# Designing a minibinder against the Obg domain of GTPase Obg

Let's begin with the surface our binder covers. It is mostly loops, together with a short strand and a little helix, and it offers exposed backbone, hydrophobic side chains and some positive charge. It belongs to the Obg domain of GTPase Obg from Mycolicibacterium paratuberculosis.

Here is the target: PRFVDRVVIHARAGSGGNGCASVHREKFKPLGGPDGGNGGRGGSIVFVVDPQVHTLLDFHFHPHISAPSGKQGMGNNRDGAAGADLEVKVPDGTVVLDENGRLLADLVGAGTRFEAAAGGRGGLGNAALASRARKAPGFALLGEPGETRELTLELKTV

And here is the starting binder, 65 residues long: VKELEKRLLKLLEEYERKTGIKRYEIEIPKYEATAEEFREDMKMIKEALEKGKRVKINMKLKEEE

Predicted complex (target, then binder):
Amino acid sequence: PRFVDRVVIHARAGSGGNGCASVHREKFKPLGGPDGGNGGRGGSIVFVVDPQVHTLLDFHFHPHISAPSGKQGMGNNRDGAAGADLEVKVPDGTVVLDENGRLLADLVGAGTRFEAAAGGRGGLGNAALASRARKAPGFALLGEPGETRELTLELKTV
Amino acid sequence: VKELEKRLLKLLEEYERKTGIKRYEIEIPKYEATAEEFREDMKMIKEALEKGKRVKINMKLKEEE
């Protein structure tokens, strides 16, 4: 008889870090310039086919997966660190469906990759927003949230 | 409370009302802006909001004494 292993998982990509709004003041330059750095991007969740992985069992016990967020920007033109991508190994032949049952991917072949949830963009700091018209903006952009996905993984077993 | 600061708050509240999503955070101000700087920042903030961005605001209008 033919069986289908099926599991619903919840993937949360990391959010982008916020941008920083700061002004660097130097000795002998009382006006100073903007020095707020950007936030780092959030980590993505990426499925990777690994031929040594044969079941979805680990997902049944651990259905919530998340990638780290990016760090916020800092003064002195320091950008926040990006969040690391989370690589999640899946069996060869894993099918990925969205919450409506729509096919998103059919993952075949060792090393095949699929971005299941995209990390959020880091926010711009005031140094990146500065222009000739506004040299030191008093605001920054927030980081964007990472994708949150409800996914169904299916694997046919013979 | 200064008129320009009221205009910024009105802009932010308008976007929250239209979208149902709060697209801003206001921190304790670290920077005082002249009226001209504040107006330019408001213009830039409006443009960011129109693009669906979220903003963190760290300025207030410079007080005259």
């Amino acid at each position: 008889p033919r069986f289908v292993d099926r599991v619903v998982i919840h993937a949360r990509a990391g959010s982008g870090g916020n941008g920083c709004a700061s002004v660097h003041r130097e000795k002998f330059k009382p006006l100073g310039g903007p020095d707020g750095g950007n936030g780092g991007r959030g980590g993505s969740i990426v499925f990777v086919v690994d031929p040594q992985v044969h079941t979805l069992l680990d997902f049944h016990f651990h259905p919530h997966i998340s990638a780290p967020s990016g760090k916020q920007g800092m003064g002195n033109n320091r950008d926040g660190a990006a969040g690391a991508d989370l690589e999640v190994k899946v069996p060869d032949g894993t099918v990925v469906l969205d919450e409506n049952g729509r096919l998103l991917a059919d993952l075949v072949g060792a090393g095949t990759r699929f971005e299941a949830a995209a990390g959020g963009r880091g926010g711009l700091g005031n140094a990146a927003l500065a222009s000739r018209a506004r040299k030191a903006p008093g605001f920054a952009l927030l980081g964007e949230p990472g994708e949150t996905r409800e996914l169904t993984l299916e694997l046919k077993t013979v | 409370v200064k008129e320009l600061e009221k205009r910024l708050l009105k802009l932010l509240e308008e976007y929250e009302r239209k979208t149902g999503i709060k697209r801003y955070e206001i921190e304790i101000p670290k920077y005082e802006a002249t009226a001209e700087e504040f107006r330019e920042d408001m213009k830039m903030i409006k443009e960011a909001l129109e693009k669906g961005k979220r903003v963190k605001i760290n300025m207030k209008l410079k007080e005259e004494e």

Every structure and outcome we discuss comes from computational prediction, judged at the interface, and none is measured.

The binder's second helix faces target L129, R134 and F139, while its third strand and the adjoining loops run along target G138 to G143. Each candidate carries replacements in the binder and is compared with the baseline, our best design up to that point.

## E37->R + M44->T

Both positions lie on the binder's second helix. E37 forms a salt bridge with target R134, and M44 rests against target L129, R134 and F139.

With E37->R + M44->T in place, predicted binding falls sharply. The model cannot place this binder reliably. Arginine probably repels R134, and threonine may be too short to fill methionine's space, but we cannot divide the blame. We keep the starting design.

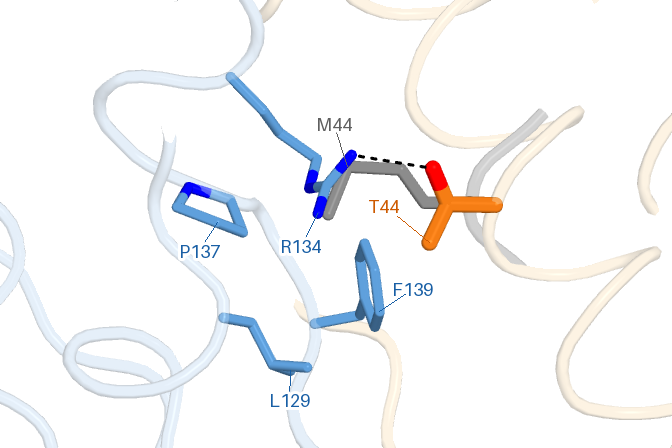
M44->T beside target L129, R134, P137 and F139, with the old side chain gray, the new one orange and target residues blue. These views use one predicted model apiece and draw its polar contacts as dashes; only those that persist from model to model count as bonds in the text.

## E40->L + N58->V

Binder E40, on the same helix, leans on target R134. N58, in a loop, shares a backbone hydrogen bond with target G138.

The pair E40->L + N58->V is probably tighter than the baseline in the model. L40 still meets R134, while V58 keeps the backbone bond and adds contact with target A21 and G138. Binder Y31 also gains a hydrogen bond to the backbone of target P137. Extra nonpolar packing could explain the gain, though neither replacement is tested alone. Both enter the baseline.

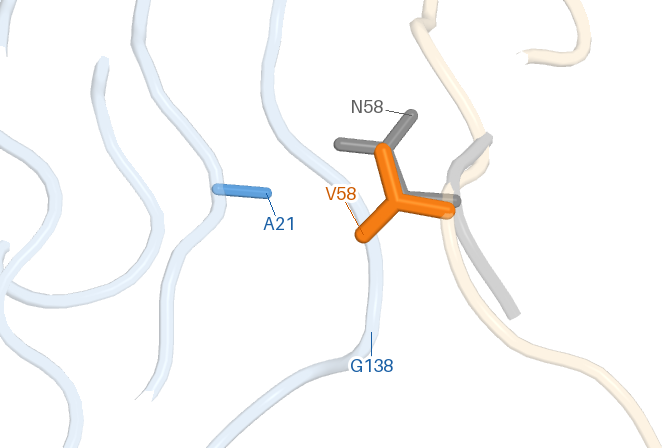
N58->V with target A21 and G138.

## K30->V

Binder K30 sits in a loop and only grazes target A21.

Here we model K30->V, and it appears to impair predicted binding. Valine is just as marginal a contact, but neighboring Y31 loses its hydrogen bond to target P137. Perhaps the branched side chain shifts the loop. We keep lysine.

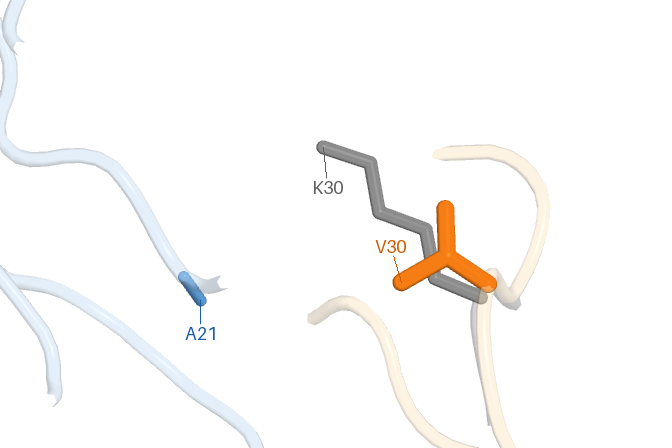
K30->V next to target A21.

## M44->F + I45->A

Back on the second helix, M44 lies against target L129, R134, P137 and F139, and I45 also touches F139.

The M44->F + I45->A variant is expected to bind far less avidly than the baseline. No trustworthy arrangement of the complex emerges. A rigid ring may fit poorly where flexible methionine sits, and alanine may leave a gap beside F139. We take neither forward.

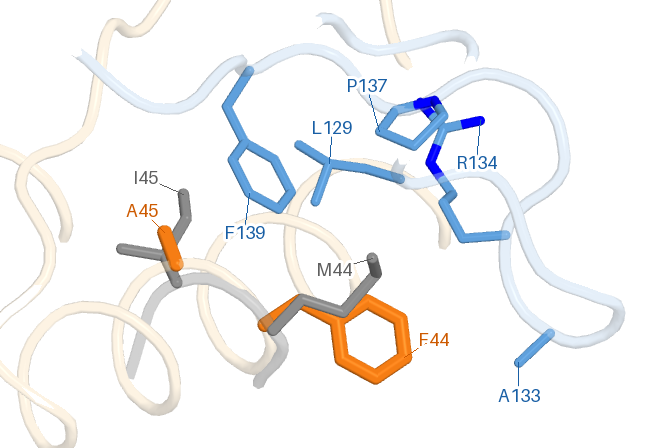
M44->F + I45->A among target L129, A133, R134, P137 and F139.

## E32->N

E32, on the binder's second strand, has no lasting contact with the target.

For E32->N, the prediction is that binding holds. Asparagine makes no consistent contact either, which suggests the target is indifferent to this charge. The baseline stands.

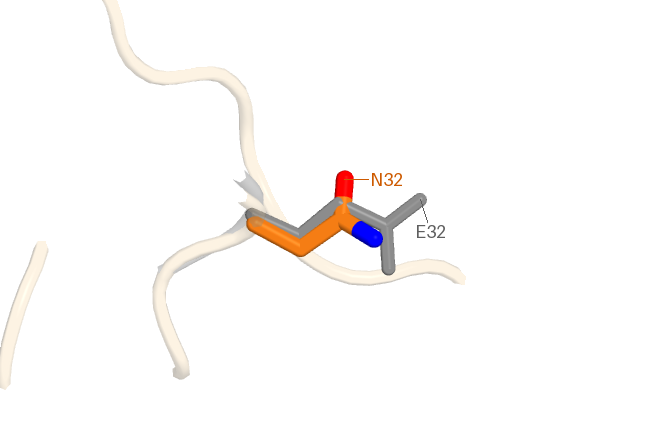
E32->N, with no target residue near enough to draw.

## V55->L

V55, on the binder's third strand, sits against target F139.

In mutant V55->L, computed binding is essentially preserved. Leucine contacts target L141 instead, apparently trading one hydrophobic partner for another. With no clear gain, valine stays.

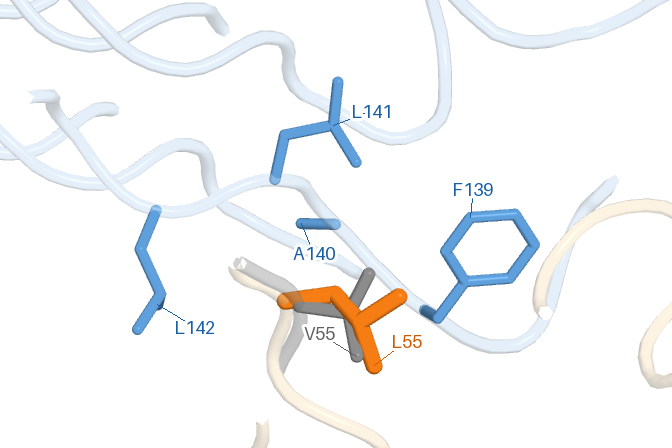
V55->L alongside target F139, A140, L141 and L142.

## Y31->F + K56->R

Y31, on the second strand, contacts target V23 and G138 and hydrogen-bonds to the backbone of A136, P137 and G138. K56, on the third strand, pairs its backbone with target A140 and lies against L142.

With Y31->F + K56->R in place, predicted binding rises. F31 gives up those hydrogen bonds but adds target A21 and S22 to its packing, while binder V58 loses touch with A21. R56 keeps lysine's contacts and adds hydrogen bonds to target Q72 and the backbone of G19. The ring's broader packing and arginine's reach could each contribute. We carry both forward.

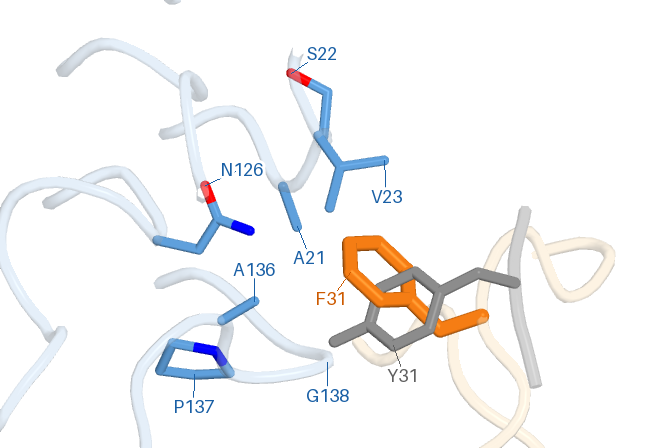
Y31->F with target A21, S22, V23, N126, A136, P137 and G138.

## A33->L

A33, also on the second strand, just brushes target R134.

The model flags A33->L as probably tighter than the baseline. Yet leucine also only brushes R134, binder E37 loses its salt bridge to that arginine, and V58 no longer packs against target G138. The contacts do not explain this gain. L33 joins the baseline.

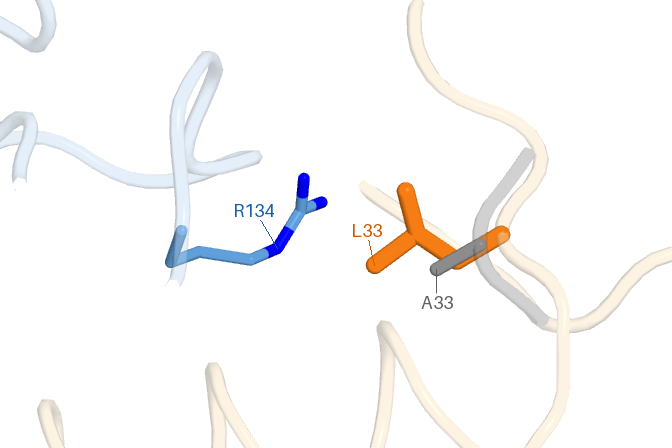
A33->L near target R134.

## I21->K + E65->Q

Binder I21 is in a loop and E65 ends the chain. Neither keeps a regular contact with the target.

Modeling I21->K + E65->Q appears to leave binding unaffected. The new side chains also stay clear of the target, which probably explains why. Elsewhere, binder E37 regains its salt bridge with target R134, and R56 loses contact with target N18. The baseline is unchanged.

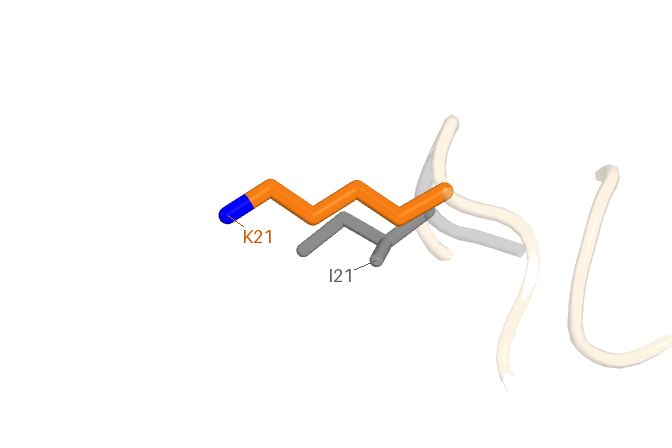
I21->K, with no target residue within drawing range.

## R54->T + M59->Y

R54, in the loop before the third strand, lies against target L142, pairs with its backbone, and hydrogen-bonds to the backbone of G143. M59, on the fourth strand, touches target G138.

The R54->T + M59->Y variant is predicted to bind less avidly than the baseline. T54 keeps the L142 contacts but loses the G143 bond, presumably for lack of reach. Y59 still meets G138, and binder R56 slips off target N18. The missing hydrogen bond is a plausible cause, though tyrosine may share responsibility. We drop both replacements.

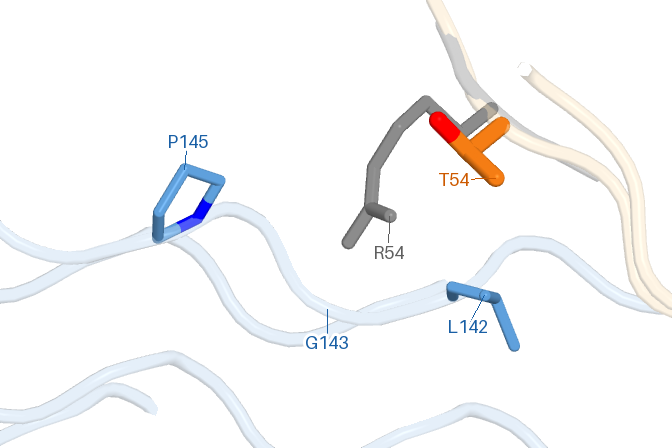
R54->T beside target L142, G143 and P145.

## E37->D + R56->K

Binder E37 now rests on target R134 without a salt bridge. R56 contacts target N18, A140 and L142, and hydrogen-bonds with G19, Q72 and A140.

For E37->D + R56->K, modeled binding holds about steady. D37 forms a salt bridge with R134. K56 keeps the G19 and A140 bonds and the L142 contact, but loses Q72, N18 and the packing against A140. Gain and loss may cancel, or both may be minor. We stay with E37 and R56.

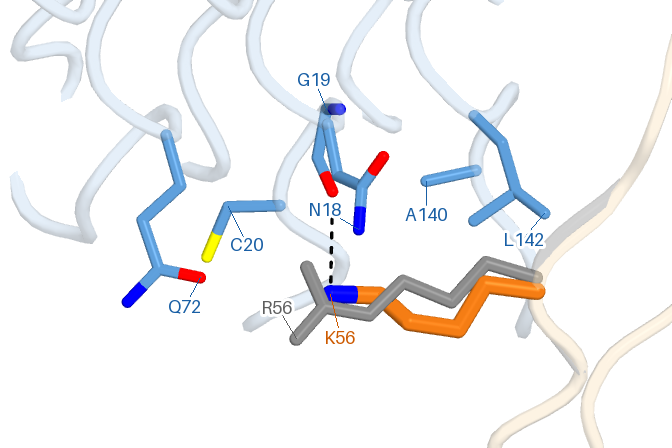
R56->K with target N18, G19, C20, Q72, A140 and L142.

## R54->E + I57->Y

Recall that binder R54 engages target L142 and G143. I57, on the third strand, is only in glancing contact with target G138 and F139.

In mutant R54->E + I57->Y, predicted binding is greatly diminished. Like threonine, E54 keeps L142 but loses the G143 bond, and glutamate cannot donate to a backbone carbonyl. Y57 gains no contact, and its bulk might disturb the binder's own packing. Neither is kept.

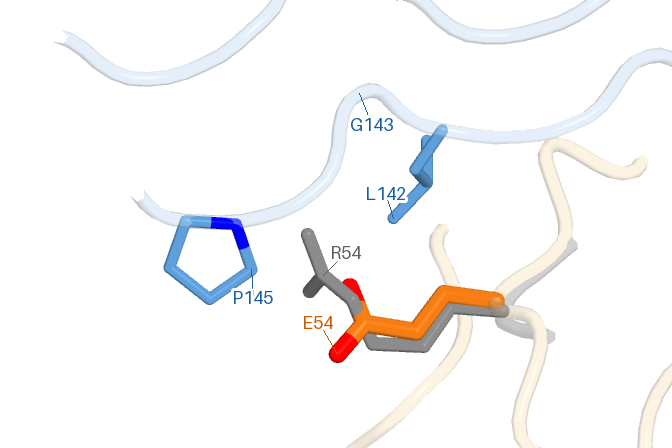
R54->E beside target L142, G143 and P145.

## D41->N + I57->H

D41, on the second helix, touches target R134 and F139, forms a salt bridge with R134, and hydrogen-bonds to the backbone of G138. Binder I57 skims G138 and F139.

With D41->N + I57->H in place, computed binding falls steeply. N41 retains only the G138 bond, and H57 remains peripheral. Binder E37 leaves R134, and binder K43 now brings a like charge close to it. Losing the acid probably costs a lot, but both candidates that replace I57 fare badly, so that position may matter too. The baseline stands.

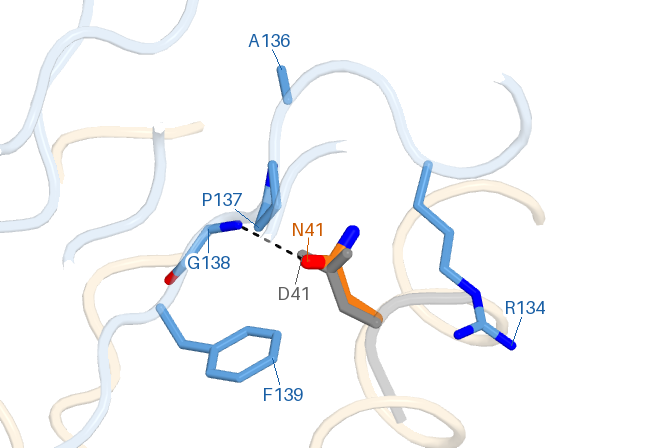
D41->N among target R134, A136, P137, G138 and F139.

## I45->Q + M59->L

Binder I45 sits on target F139, and M59 on target G138.

The model marks I45->Q + M59->L as probably much looser than the baseline. Q45 still touches F139, but a polar amide is likely a poorer partner for that ring. L59 has no persistent contact. Binder D41 also stops packing against target R134, and K53 against target L141. Either replacement could be responsible, and we keep neither.

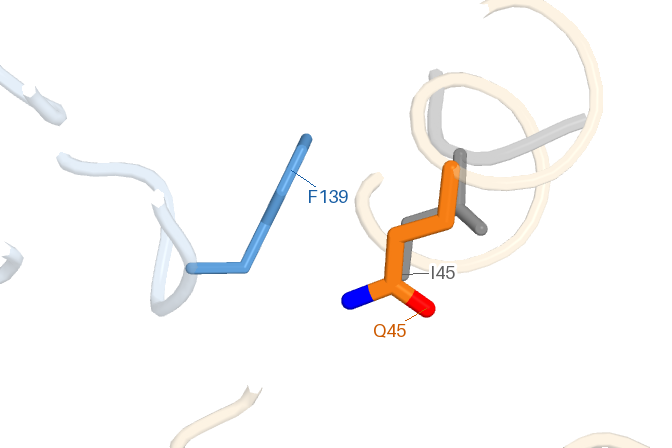
I45->Q against target F139.

## I45->V + A48->R

Binder I45 meets target F139, and A48, one helical turn along, scarcely reaches target L141.

When we model I45->V + A48->R, binding appears about the same. V45 keeps the F139 contact and R48 settles against L141. Binder F31 picks up target A136 and E37 regains its salt bridge, while R56 loses target N18. Valine probably preserves enough hydrophobic surface, although arginine could be offsetting a loss. We retain the baseline.

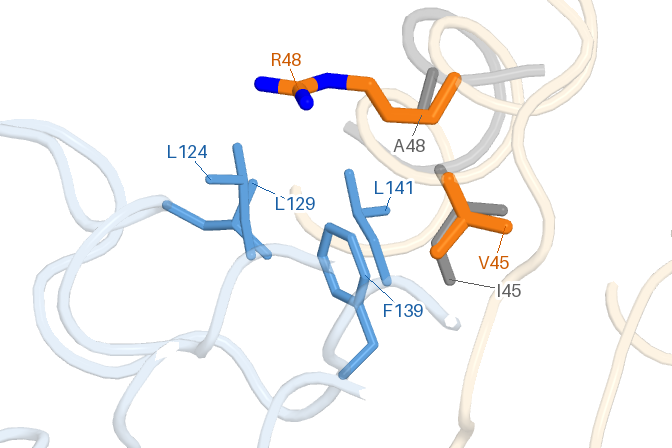
I45->V + A48->R with target L124, L129, F139 and L141.

## F31->E + I45->T

Binder F31 covers target A21, S22, V23 and G138, while I45 contacts target F139.

The F31->E + I45->T variant is predicted to bind much less avidly than the baseline. E31 forms a salt bridge with target R25, but of the ring's partners it keeps only V23. T45 hardly reaches F139. Binder E37 recovers its salt bridge and V58 its packing on target G138, while R56 loses target N18. The added salt bridges apparently cannot make up for the lost nonpolar packing. We discard the pair.

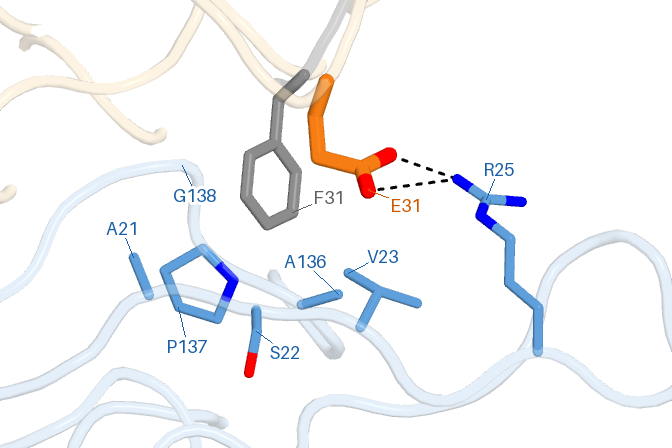
F31->E with target A21, S22, V23, R25, A136, P137 and G138.

## V55->D

In the current baseline, binder V55 lies lightly along target F139, A140, L141 and L142.

For V55->D, the prediction is that binding worsens severely. The model finds no convincing way to seat the binder. Since leucine is tolerated here, the likely problem is a charge amid hydrophobic neighbors, perhaps compounded by aspartate's poor fit in strands. Valine stays.

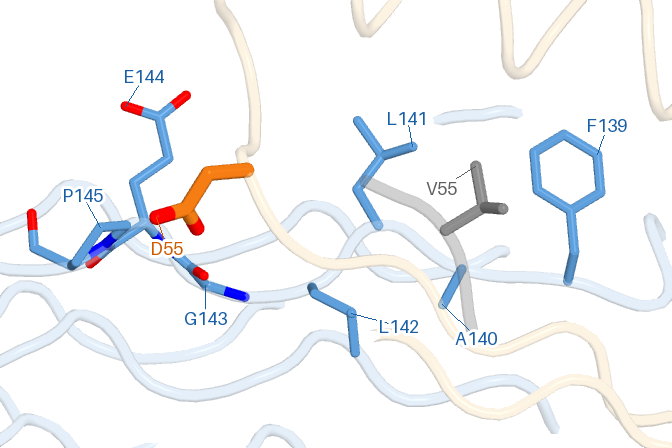
V55->D, laid onto the earlier design's pose, with target F139, A140, L141, L142, G143, E144 and P145.

## What this target wants

Our best design carries Y31->F + A33->L + E40->L + K56->R + N58->V. It is predicted to bind far better than the starting design, with a confidently modeled interface.

Its sequence is: VKELEKRLLKLLEEYERKTGIKRYEIEIPKFELTAEEFRLDMKMIKEALEKGKRVRIVMKLKEEE

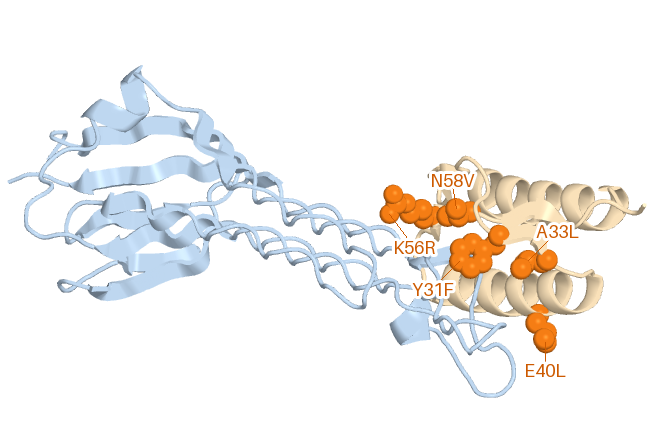
The whole final complex, with the target pale blue, the binder pale orange and the side chains that differ from the start as orange spheres.

The predictions favor a binder that pairs its backbone with target G138, A140 and L142, here through positions 58, 56 and 54. They favor arginine at 54, reaching target G143, and arginine or lysine at 56, reaching target G19.

Around target F139, they favor nonpolar side chains: methionine at 44, isoleucine or valine at 45, and valine or leucine at 55. Facing target R134, they favor aspartate at 41 and either acid at 37. Phenylalanine at 31 covers target A21 to V23. Leucine at 40 and valine at 58 are favored as a pair, and leucine at 33 helps for reasons the contacts leave open.

The clearest things to avoid are aspartate at 55 and valine at 30, each tested alone. Paired replacements also warn, less directly, against a positive charge at 37, an acid at 31, polar or tiny side chains at 45, and giving up D41, M44, R54, I57 or M59.